The surface this binder covers is one face of a helix and the strands beside it, where hydrophobic side chains sit among arginines, glutamines and glutamates. It belongs to a UspA domain-containing protein from rice (Oryza sativa subsp. japonica), and the binder is a 118-residue nanobody. Nothing here is measured: structures and binding effects are all computational predictions.

Target sequence: MAGEGGAEEEKVYVAVGGEPERCLPTLRWALSYTPAGSTLVLLYVHRPDAMIPIFTGARVPVCVLKDEVINVHRQKERSIVQERLRIFTAECESKQVHTEVIIAENDSIGLGIVKLIEEHKIGTLIMGAGYYGQTS

Starting nanobody: QVQLVESGGGLVQAGGSLRLSCVVSGSTFNSGVLGWYRQAPGKQRELVAAIDFFDSTTYVDSVKGRFTISKDNAKKTVYLQMNSLKPEDTADYFCNLDSVLPSIGEVWGQGTQVTVSS

Predicted complex (target, then binder):
């Protein structure tokens, strides 16, 4: 709690782009690591589904679907992202940690993360095995 | 702590254009869904346009093709470009942020009046 530089001195960056059960352990560790007075920044990269269920229940590639069908499914995906983010942010704020979010879409989780690291000049990013398990 | 300040309303003739601006104070501009709502006298507030943090936009049918929502992250400003205005667009227009951060939640501006004369 010794804010001697004054402004936005220290941010801790955590990738949480998955289901809460898999991501919460990593987030909780990051929260315990975050110094008092620091900001925890949640990174979420959403990968849009490449296979979408149609009215029969079968899953088909997006390339054979009309835009209207794709857009309806994308809206459902994005609603799930919002719900997950609210779970993660509630966890952070229950620990009284100032929280920010950075959200992006990318067909590749890894490229999405790299792009955010460069864009936001992130020096250190906390990621756990539960972050989709394959952000190698 | 988060405040939304609308501007750009006024009186305009039917067929004219206006651009509304909403400046979001604070550090959480991109923490949720930004939107424009409107309320005519004696009516309930209704959604006009929304833009989420993936830049996906939604419009009420009555404004499709005439209104465009957009945002400028650097200026922390959300815009509503209103073209081909009709008298039925007359209302108070309100900026809204529905944040995923519990401490912020849903925040409203105080509104800006748009009056479209025939």
């Amino acid at each position: 709690m010794a804010g001697e530089g004054g402004a936005e001195e220290e941010k801790v960056y955590v990738a949480v782009g998955g289901e809460p059960e898999r991501c919460l352990p990593t987030l909780r560790w990051a929260l315990s690591y975050t110094p008092a007075g620091s900001t925890l920044v949640l990174l979420y990269v959403h990968r849009p589904d490449a296979m979408i269920p149609i009215f029969t229940g079968a899953r088909v590639p997006v390339c054979v679907l009309k835009d209207e069908v794709i857009n309806v499914h994308r809206q459902k995906e994005r609603s799930i992202v919002q719900e997950r983010l609210r779970i993660f942010t509630a966890e952070c704020e229950s620990k009284q940690v100032h929280t920010e979010v950075i959200i992006a879409e990318n067909d590749s989780i890894g490229l999405g993360i790299v792009k955010l690291i460069e864009e936001h000049k992130i020096g250190t990013l906390i990621m756990g095995a539960g972050y989709y398990g394959q952000t190698s | 702590q988060v405040q939304l300040v609308e501007s750009g309303g006024g009186l305009v003739q039917a067929g004219g254009s206006l651009r509304l601006s909403c400046v979001v104070s604070g550090s959480t501009f991109n923490s949720g869904v930004l939107g424009w709502y409107r309320q005519a006298p004696g009516k309930q507030r209704e959604l006009v346009a929304a833009i989420d943090f993936f830049d996906s936009t939604t419009y009420v049918d009555s404004v499709k093709g005439r209104f465009t929502i957009s945002k400028d992250n650097a200026k922390k400003t959300v815009y509503l470009q209103m073209n081909s205005l009709k008298p039925e667009d007359t209302a108070d227009y309100f900026c809204n942020l529905d944040s995923v951060l519990p401490s912020i939640g849903e925040v409203w501006g105080q509104g800006t009046q748009v009056t479209v004369s025939s």

Numbering runs sequentially along each chain, without an antibody scheme. At the start, the nanobody's CDR2 loop lays F53 and F54 across helix and strand, while CDR3 follows the helix from target R86 to E93. Each candidate makes replacements in the current lead, initially this starting nanobody, and is compared with it.

Q: Would S27A+V100S+L101Y count as affinity maturation?

A: No, predicted affinity erodes sharply. Binder V100 rests against target L85, R86 and V101, and binder L101 against target T89 and T99, while S27 is peripheral. The candidate has no reliable binding pose. Serine may be too small and polar for the patch under position 100, but the replacements cannot be judged separately.

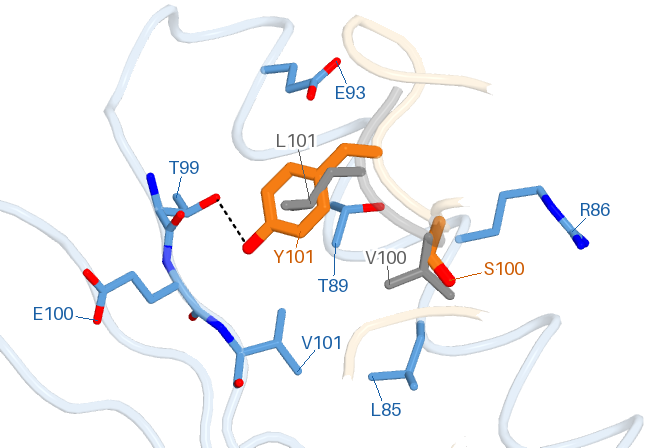
L101Y and V100S near target L85, R86, T89 and T99, with old side chains gray, new ones orange and target residues blue. In every panel, a dashed line is a polar contact in that particular model; the text goes by what most predictions agree on, which may be fewer bonds.

Q: For D98E+S99G+V100P, which way does binding move?

A: Steeply downward in the model, with no convincing complex. Glutamate lengthens the side chain that forms a salt bridge with target R86. Glycine and proline may also reshape CDR3 where its backbone hydrogen-bonds to target T89.

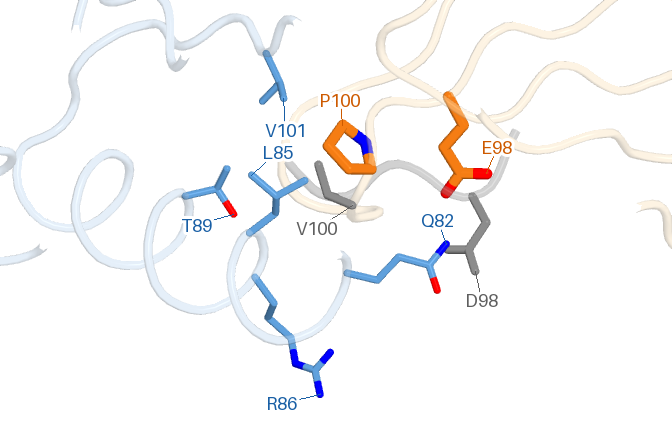
V100P and D98E beside target Q82, L85, R86 and T89.

Q: In which direction should S31K+S99N shift affinity?

A: Downward; a large drop is predicted. The binder's S31 only grazes target V101, and its S99 target R86, so the contacts do not explain why this candidate cannot be placed reliably.

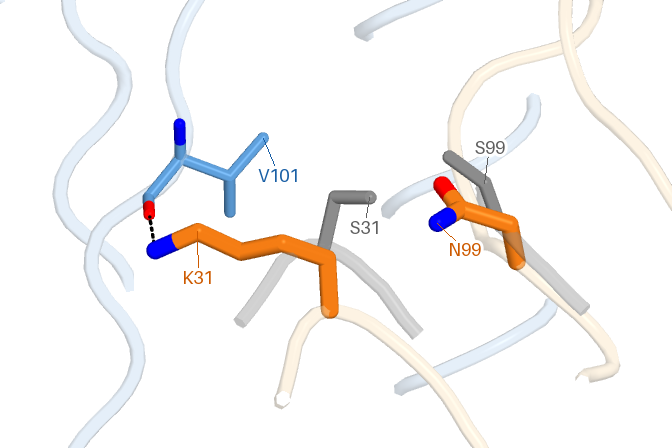
S31K and S99N with target V101.

Q: Does S31G+V100A mature affinity?

A: No, computed affinity falls heavily, and the pose becomes uncertain. S31 has little contact to lose, so the likelier cause is trimming the valine that covers target L85 and V101.

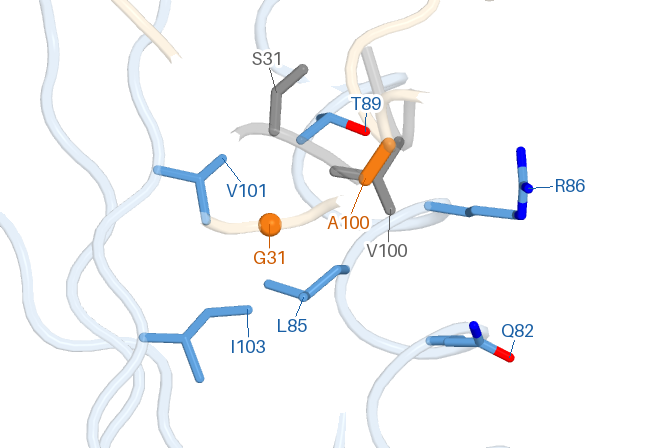
V100A and S31G near target L85, R86, V101 and I103.

Q: Which way does binding go with S27G+F53S+S103M?

A: Predicted binding deteriorates badly, leaving no dependable pose. The candidate removes a ring lying against target Q82, L85 and I103, along with a hydroxyl suited to bonding with target E93. Either loss could matter.

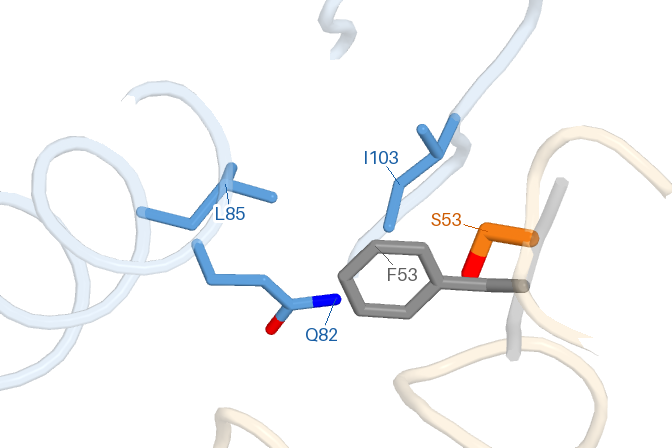
F53S beside target Q82, L85 and I103.

Q: What shift in affinity should D52T bring?

A: A downward one; affinity is expected to drop. Aspartate and threonine both just brush target R78, but binder S56 loses its hydrogen bond to that arginine. That loss need not be the cause: removing a negative charge near R78 could itself be costly.

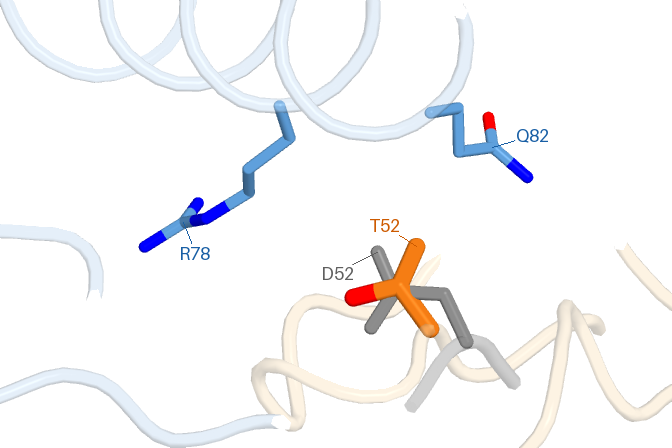
D52T near target R78 and Q82.

Q: Would N30F+F54D be an affinity-maturing change?

A: No, it severely erodes predicted affinity, and no clear pose emerges. Binder N30 is marginal, but F54 nestles among target H46, R78, V81, I103, A104 and E105. A short, charged aspartate is probably a poor substitute for that ring, especially beside a glutamate.

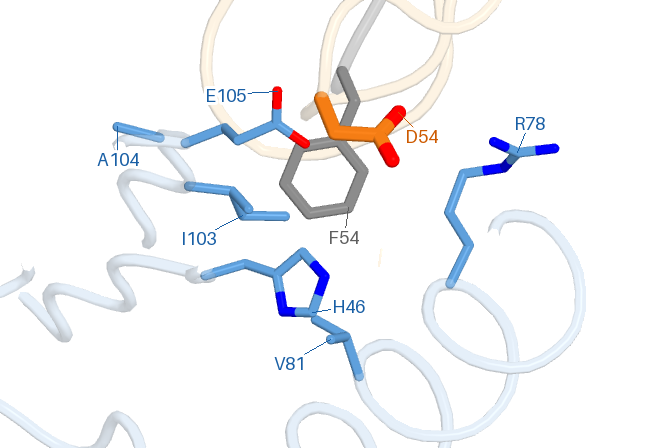
F54D among target H46, R78, V81, I103, A104 and E105.

Q: For V100W+L101N+S103R, what is the direction of any change in binding?

A: Downward: modelled binding weakens. Tryptophan keeps valine's contacts and also reaches target Q82 and I103, while arginine forms a salt bridge with target E93. Asparagine, however, gives up leucine's packing against target T89 and T99, which may outweigh those gains.

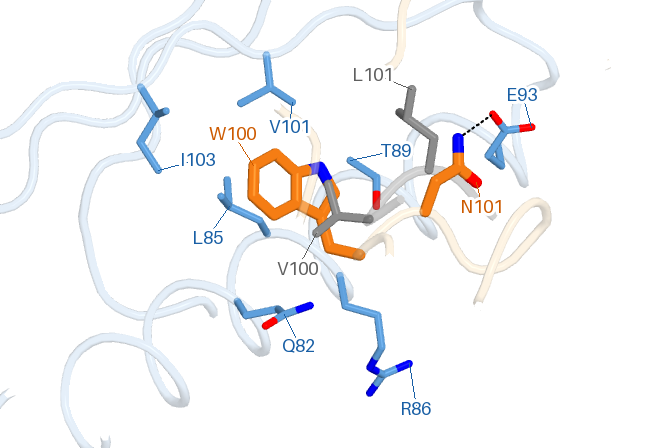
V100W and L101N near target Q82, L85, R86, T89 and I103.

Q: Which way should V100A alone move affinity?

A: Far downward, the prediction says, with no trustworthy pose. This isolates position 100. Alanine is just two methyl groups short of valine, suggesting that the interface depends on hydrophobic bulk against target L85, R86 and V101.

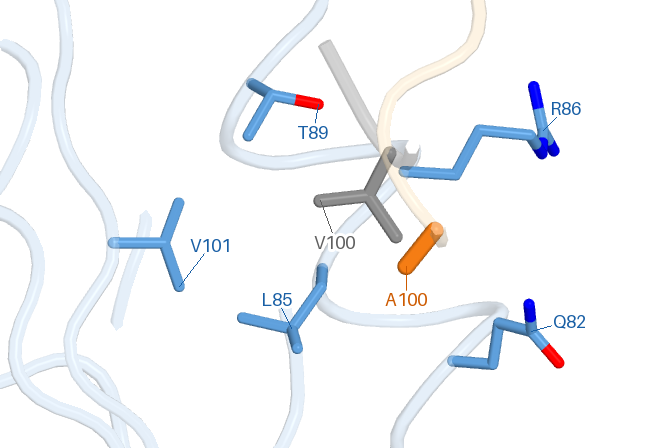
V100A beside target L85, R86, T89 and V101.

Q: Is F53L+S103P an affinity-maturing pair?

A: No, predicted affinity is much lower. Leucine keeps target Q82 and I103 but loses L85. Proline, with neither a backbone NH nor a hydroxyl, forfeits serine's hydrogen bonds to target E93. CDR3 seems to shift too: binder I104 gains contact with target R86 and T89, while binder V100 leaves target V101 and binder L101 leaves T89.

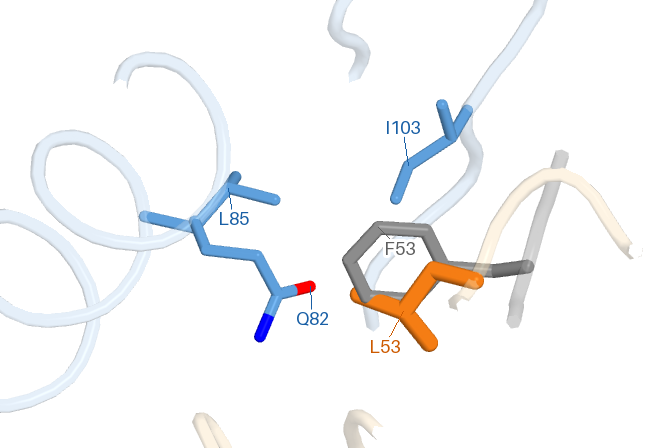
F53L beside target Q82, L85 and I103.

Q: Does binding move in either direction with L101I?

A: There is no clear predicted change, so the current lead stays. Isoleucine only skims target T89, E93 and T99, where leucine sits snugly against both threonines. Looser contact appears tolerable with this similarly hydrophobic side chain.

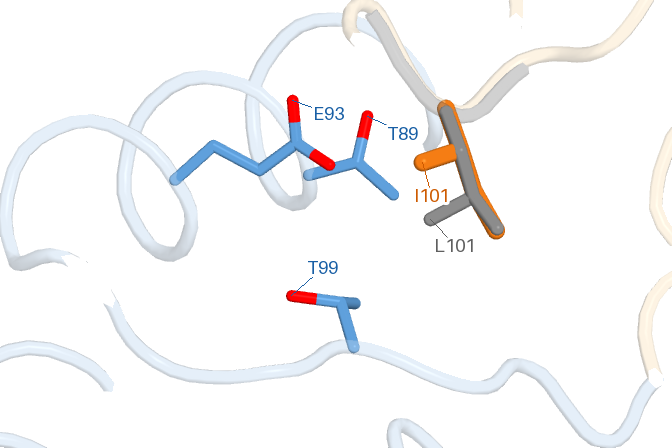
L101I near target T89, E93 and T99.

Q: Where should F54T+S56V+P102Q take affinity?

A: Downward; a steep fall is expected, and the model finds no credible pose. The candidate removes the broadly engaged F54 ring, the S56 hydroxyl that bonds to target R78, and the proline resting on target T89, A90 and E93. Their shares of the damage are unknown.

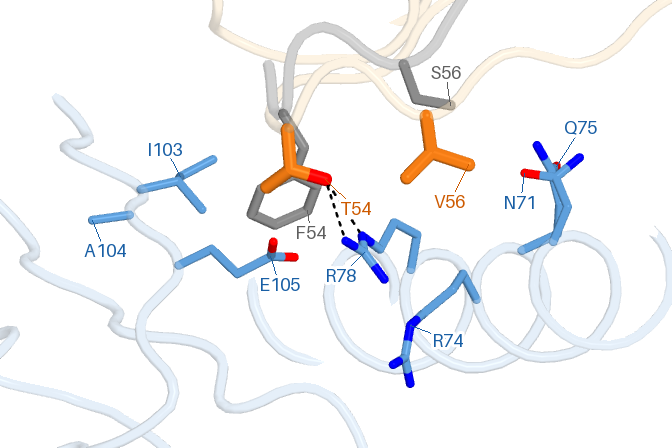
F54T and S56V near target Q75, R78, I103 and E105.

Q: Would F53L+V100Y count as affinity maturation?

A: Yes, predicted affinity improves, and this becomes the current lead. Tyrosine preserves valine's contacts and backbone hydrogen bond while adding packing against target T89. Leucine holds target Q82 and I103. Elsewhere, binder D98 gains a backbone hydrogen bond to target Q82, and binder L101 loses target T99. Fuller coverage by the tyrosine ring is a plausible reason, though neither replacement is tested alone.

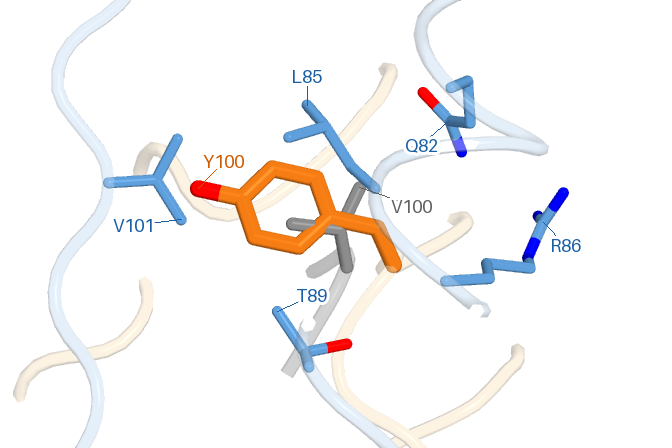
V100Y beside target Q82, L85, R86, T89 and V101.

Q: For L53F+Y100P+P102G, which way does binding move?

A: Sharply downward in the model. Proline keeps the backbone hydrogen bond to target T89 but none of tyrosine's packing. Glycine trades packing on target T89, A90 and E93 for a backbone hydrogen bond to E93. Wider contacts from the restored F53 and a new salt bridge between binder D52 and target R78 apparently cannot compensate.

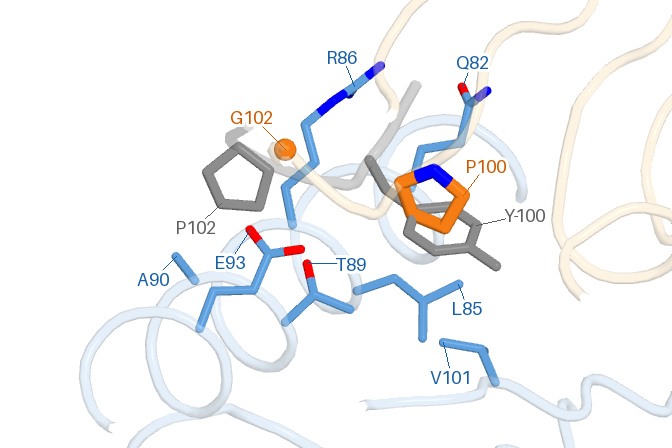
Y100P and P102G along target L85, R86, T89, A90 and E93.

Q: In which direction should L53N+L101V shift affinity?

A: Downward; predicted affinity plunges, with no settled pose. A polar amide replaces the leucine touching target Q82 and I103, and the side chain against target T89 gets shorter. Both probably reduce hydrophobic contact.

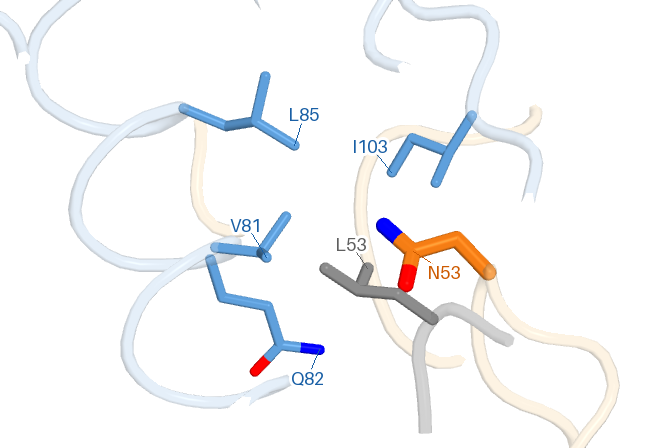
L53N near target V81, Q82, L85 and I103.

Q: Does T58S+L101F+S103H mature affinity?

A: Yes, computed affinity rises, and all three replacements join the current lead. Phenylalanine spans target T89, T99 and V101, where leucine reaches only T89. Histidine keeps the hydrogen bonds to target E93 and adds packing against it. Position 58 loses a hydrogen bond to target Q75, while binder D52 gains a salt bridge with target R78. The added ring surface may drive the gain, but no replacement is isolated.

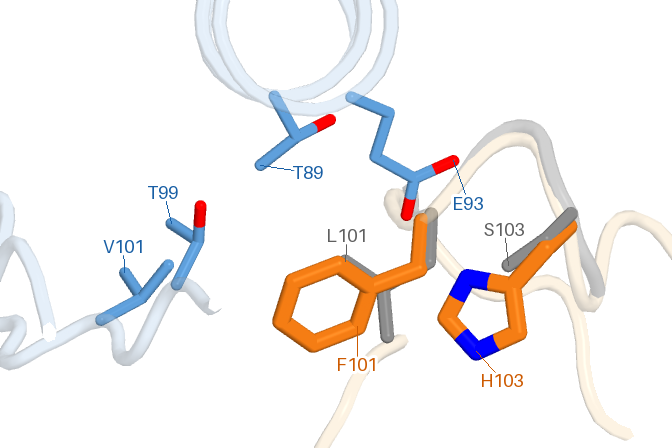
L101F and S103H beside target T89, E93, T99 and V101.

Q: Which way does binding go with S56G?

A: Upward: predicted binding improves, making this the current lead. Glycine gives up the hydrogen bond to target R78, and binder L53 loses contact with target I103, so the contacts do not explain the gain. Perhaps glycine lets CDR2 adopt a more comfortable turn.

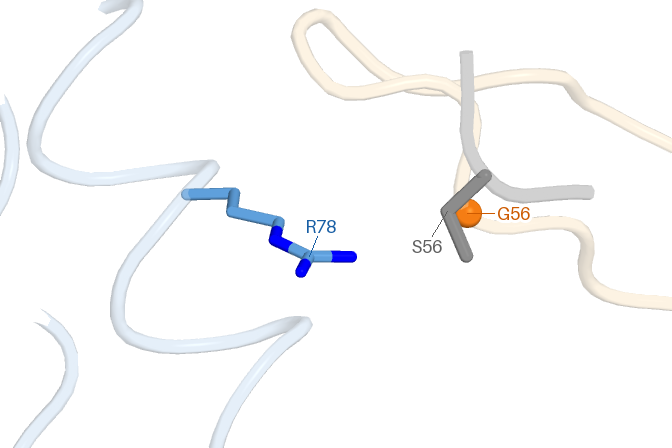
S56G beside target R78.

Q: What shift in affinity should D52T+D98I bring?

A: A downward one; affinity is expected to drop, and the current lead stands. The salt bridges to target R78 and R86 both disappear, and binder F54 stops packing against R78. Threonine finds a hydrogen bond to target Q75 and isoleucine keeps the backbone bond to target Q82, but these seem unable to replace the charge pairing.

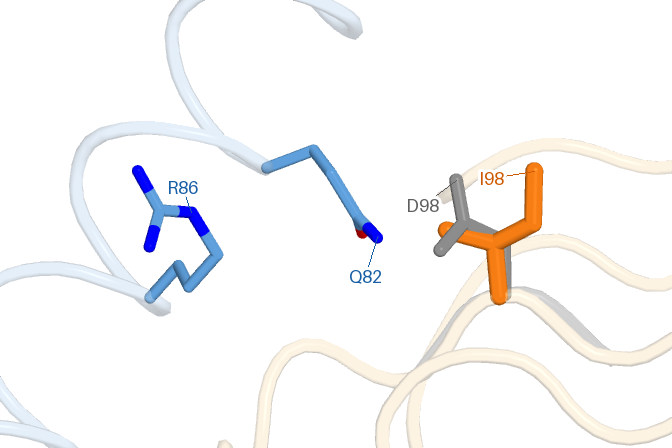
D98I beside target Q82 and R86.

The best design overall carries F53L+S56G+T58S+V100Y+L101F+S103H. It is predicted to bind far better than the starting nanobody, and its interface is modelled with confidence.

Final nanobody: QVQLVESGGGLVQAGGSLRLSCVVSGSTFNSGVLGWYRQAPGKQRELVAAIDLFDGTSYVDSVKGRFTISKDNAKKTVYLQMNSLKPEDTADYFCNLDSYFPHIGEVWGQGTQVTVSS

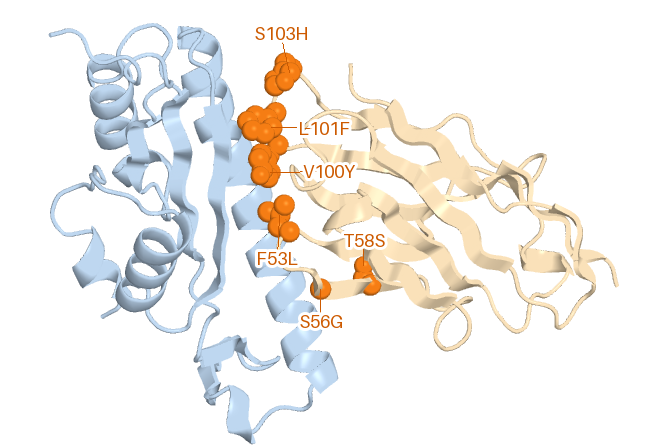
The whole final complex, with the target pale blue, the binder pale orange and side chains that differ from the start as orange spheres.

So what does this target want from a binder? The predictions favor a CDR3 that covers the helix and neighboring strand with substantial side chains. Binder position 100 needs bulk against target L85, R86 and V101: valine serves, tyrosine appears in the best design, and alanine is enough to upset the modelled complex. Position 101 favors a hydrophobic residue, with phenylalanine reaching across target T89, T99 and V101. Proline at 102 covers target T89, A90 and E93, and position 103 suits a hydrogen-bond donor for E93, such as histidine.

In CDR2, the predictions favor keeping F54 between helix and strand, a hydrophobic residue at 53, and glycine at 56. Aspartates at binder positions 52 and 98 complement target R78 and R86.

They argue against neutralizing those aspartates, putting small polar residues at binder positions 53, 54, 100 or 101, or introducing proline at 100 or 103. Most of that evidence comes from combined replacements, so the firmest predicted preferences are those tested singly: aspartate over threonine at 52, glycine over serine at 56, and more bulk than alanine at 100.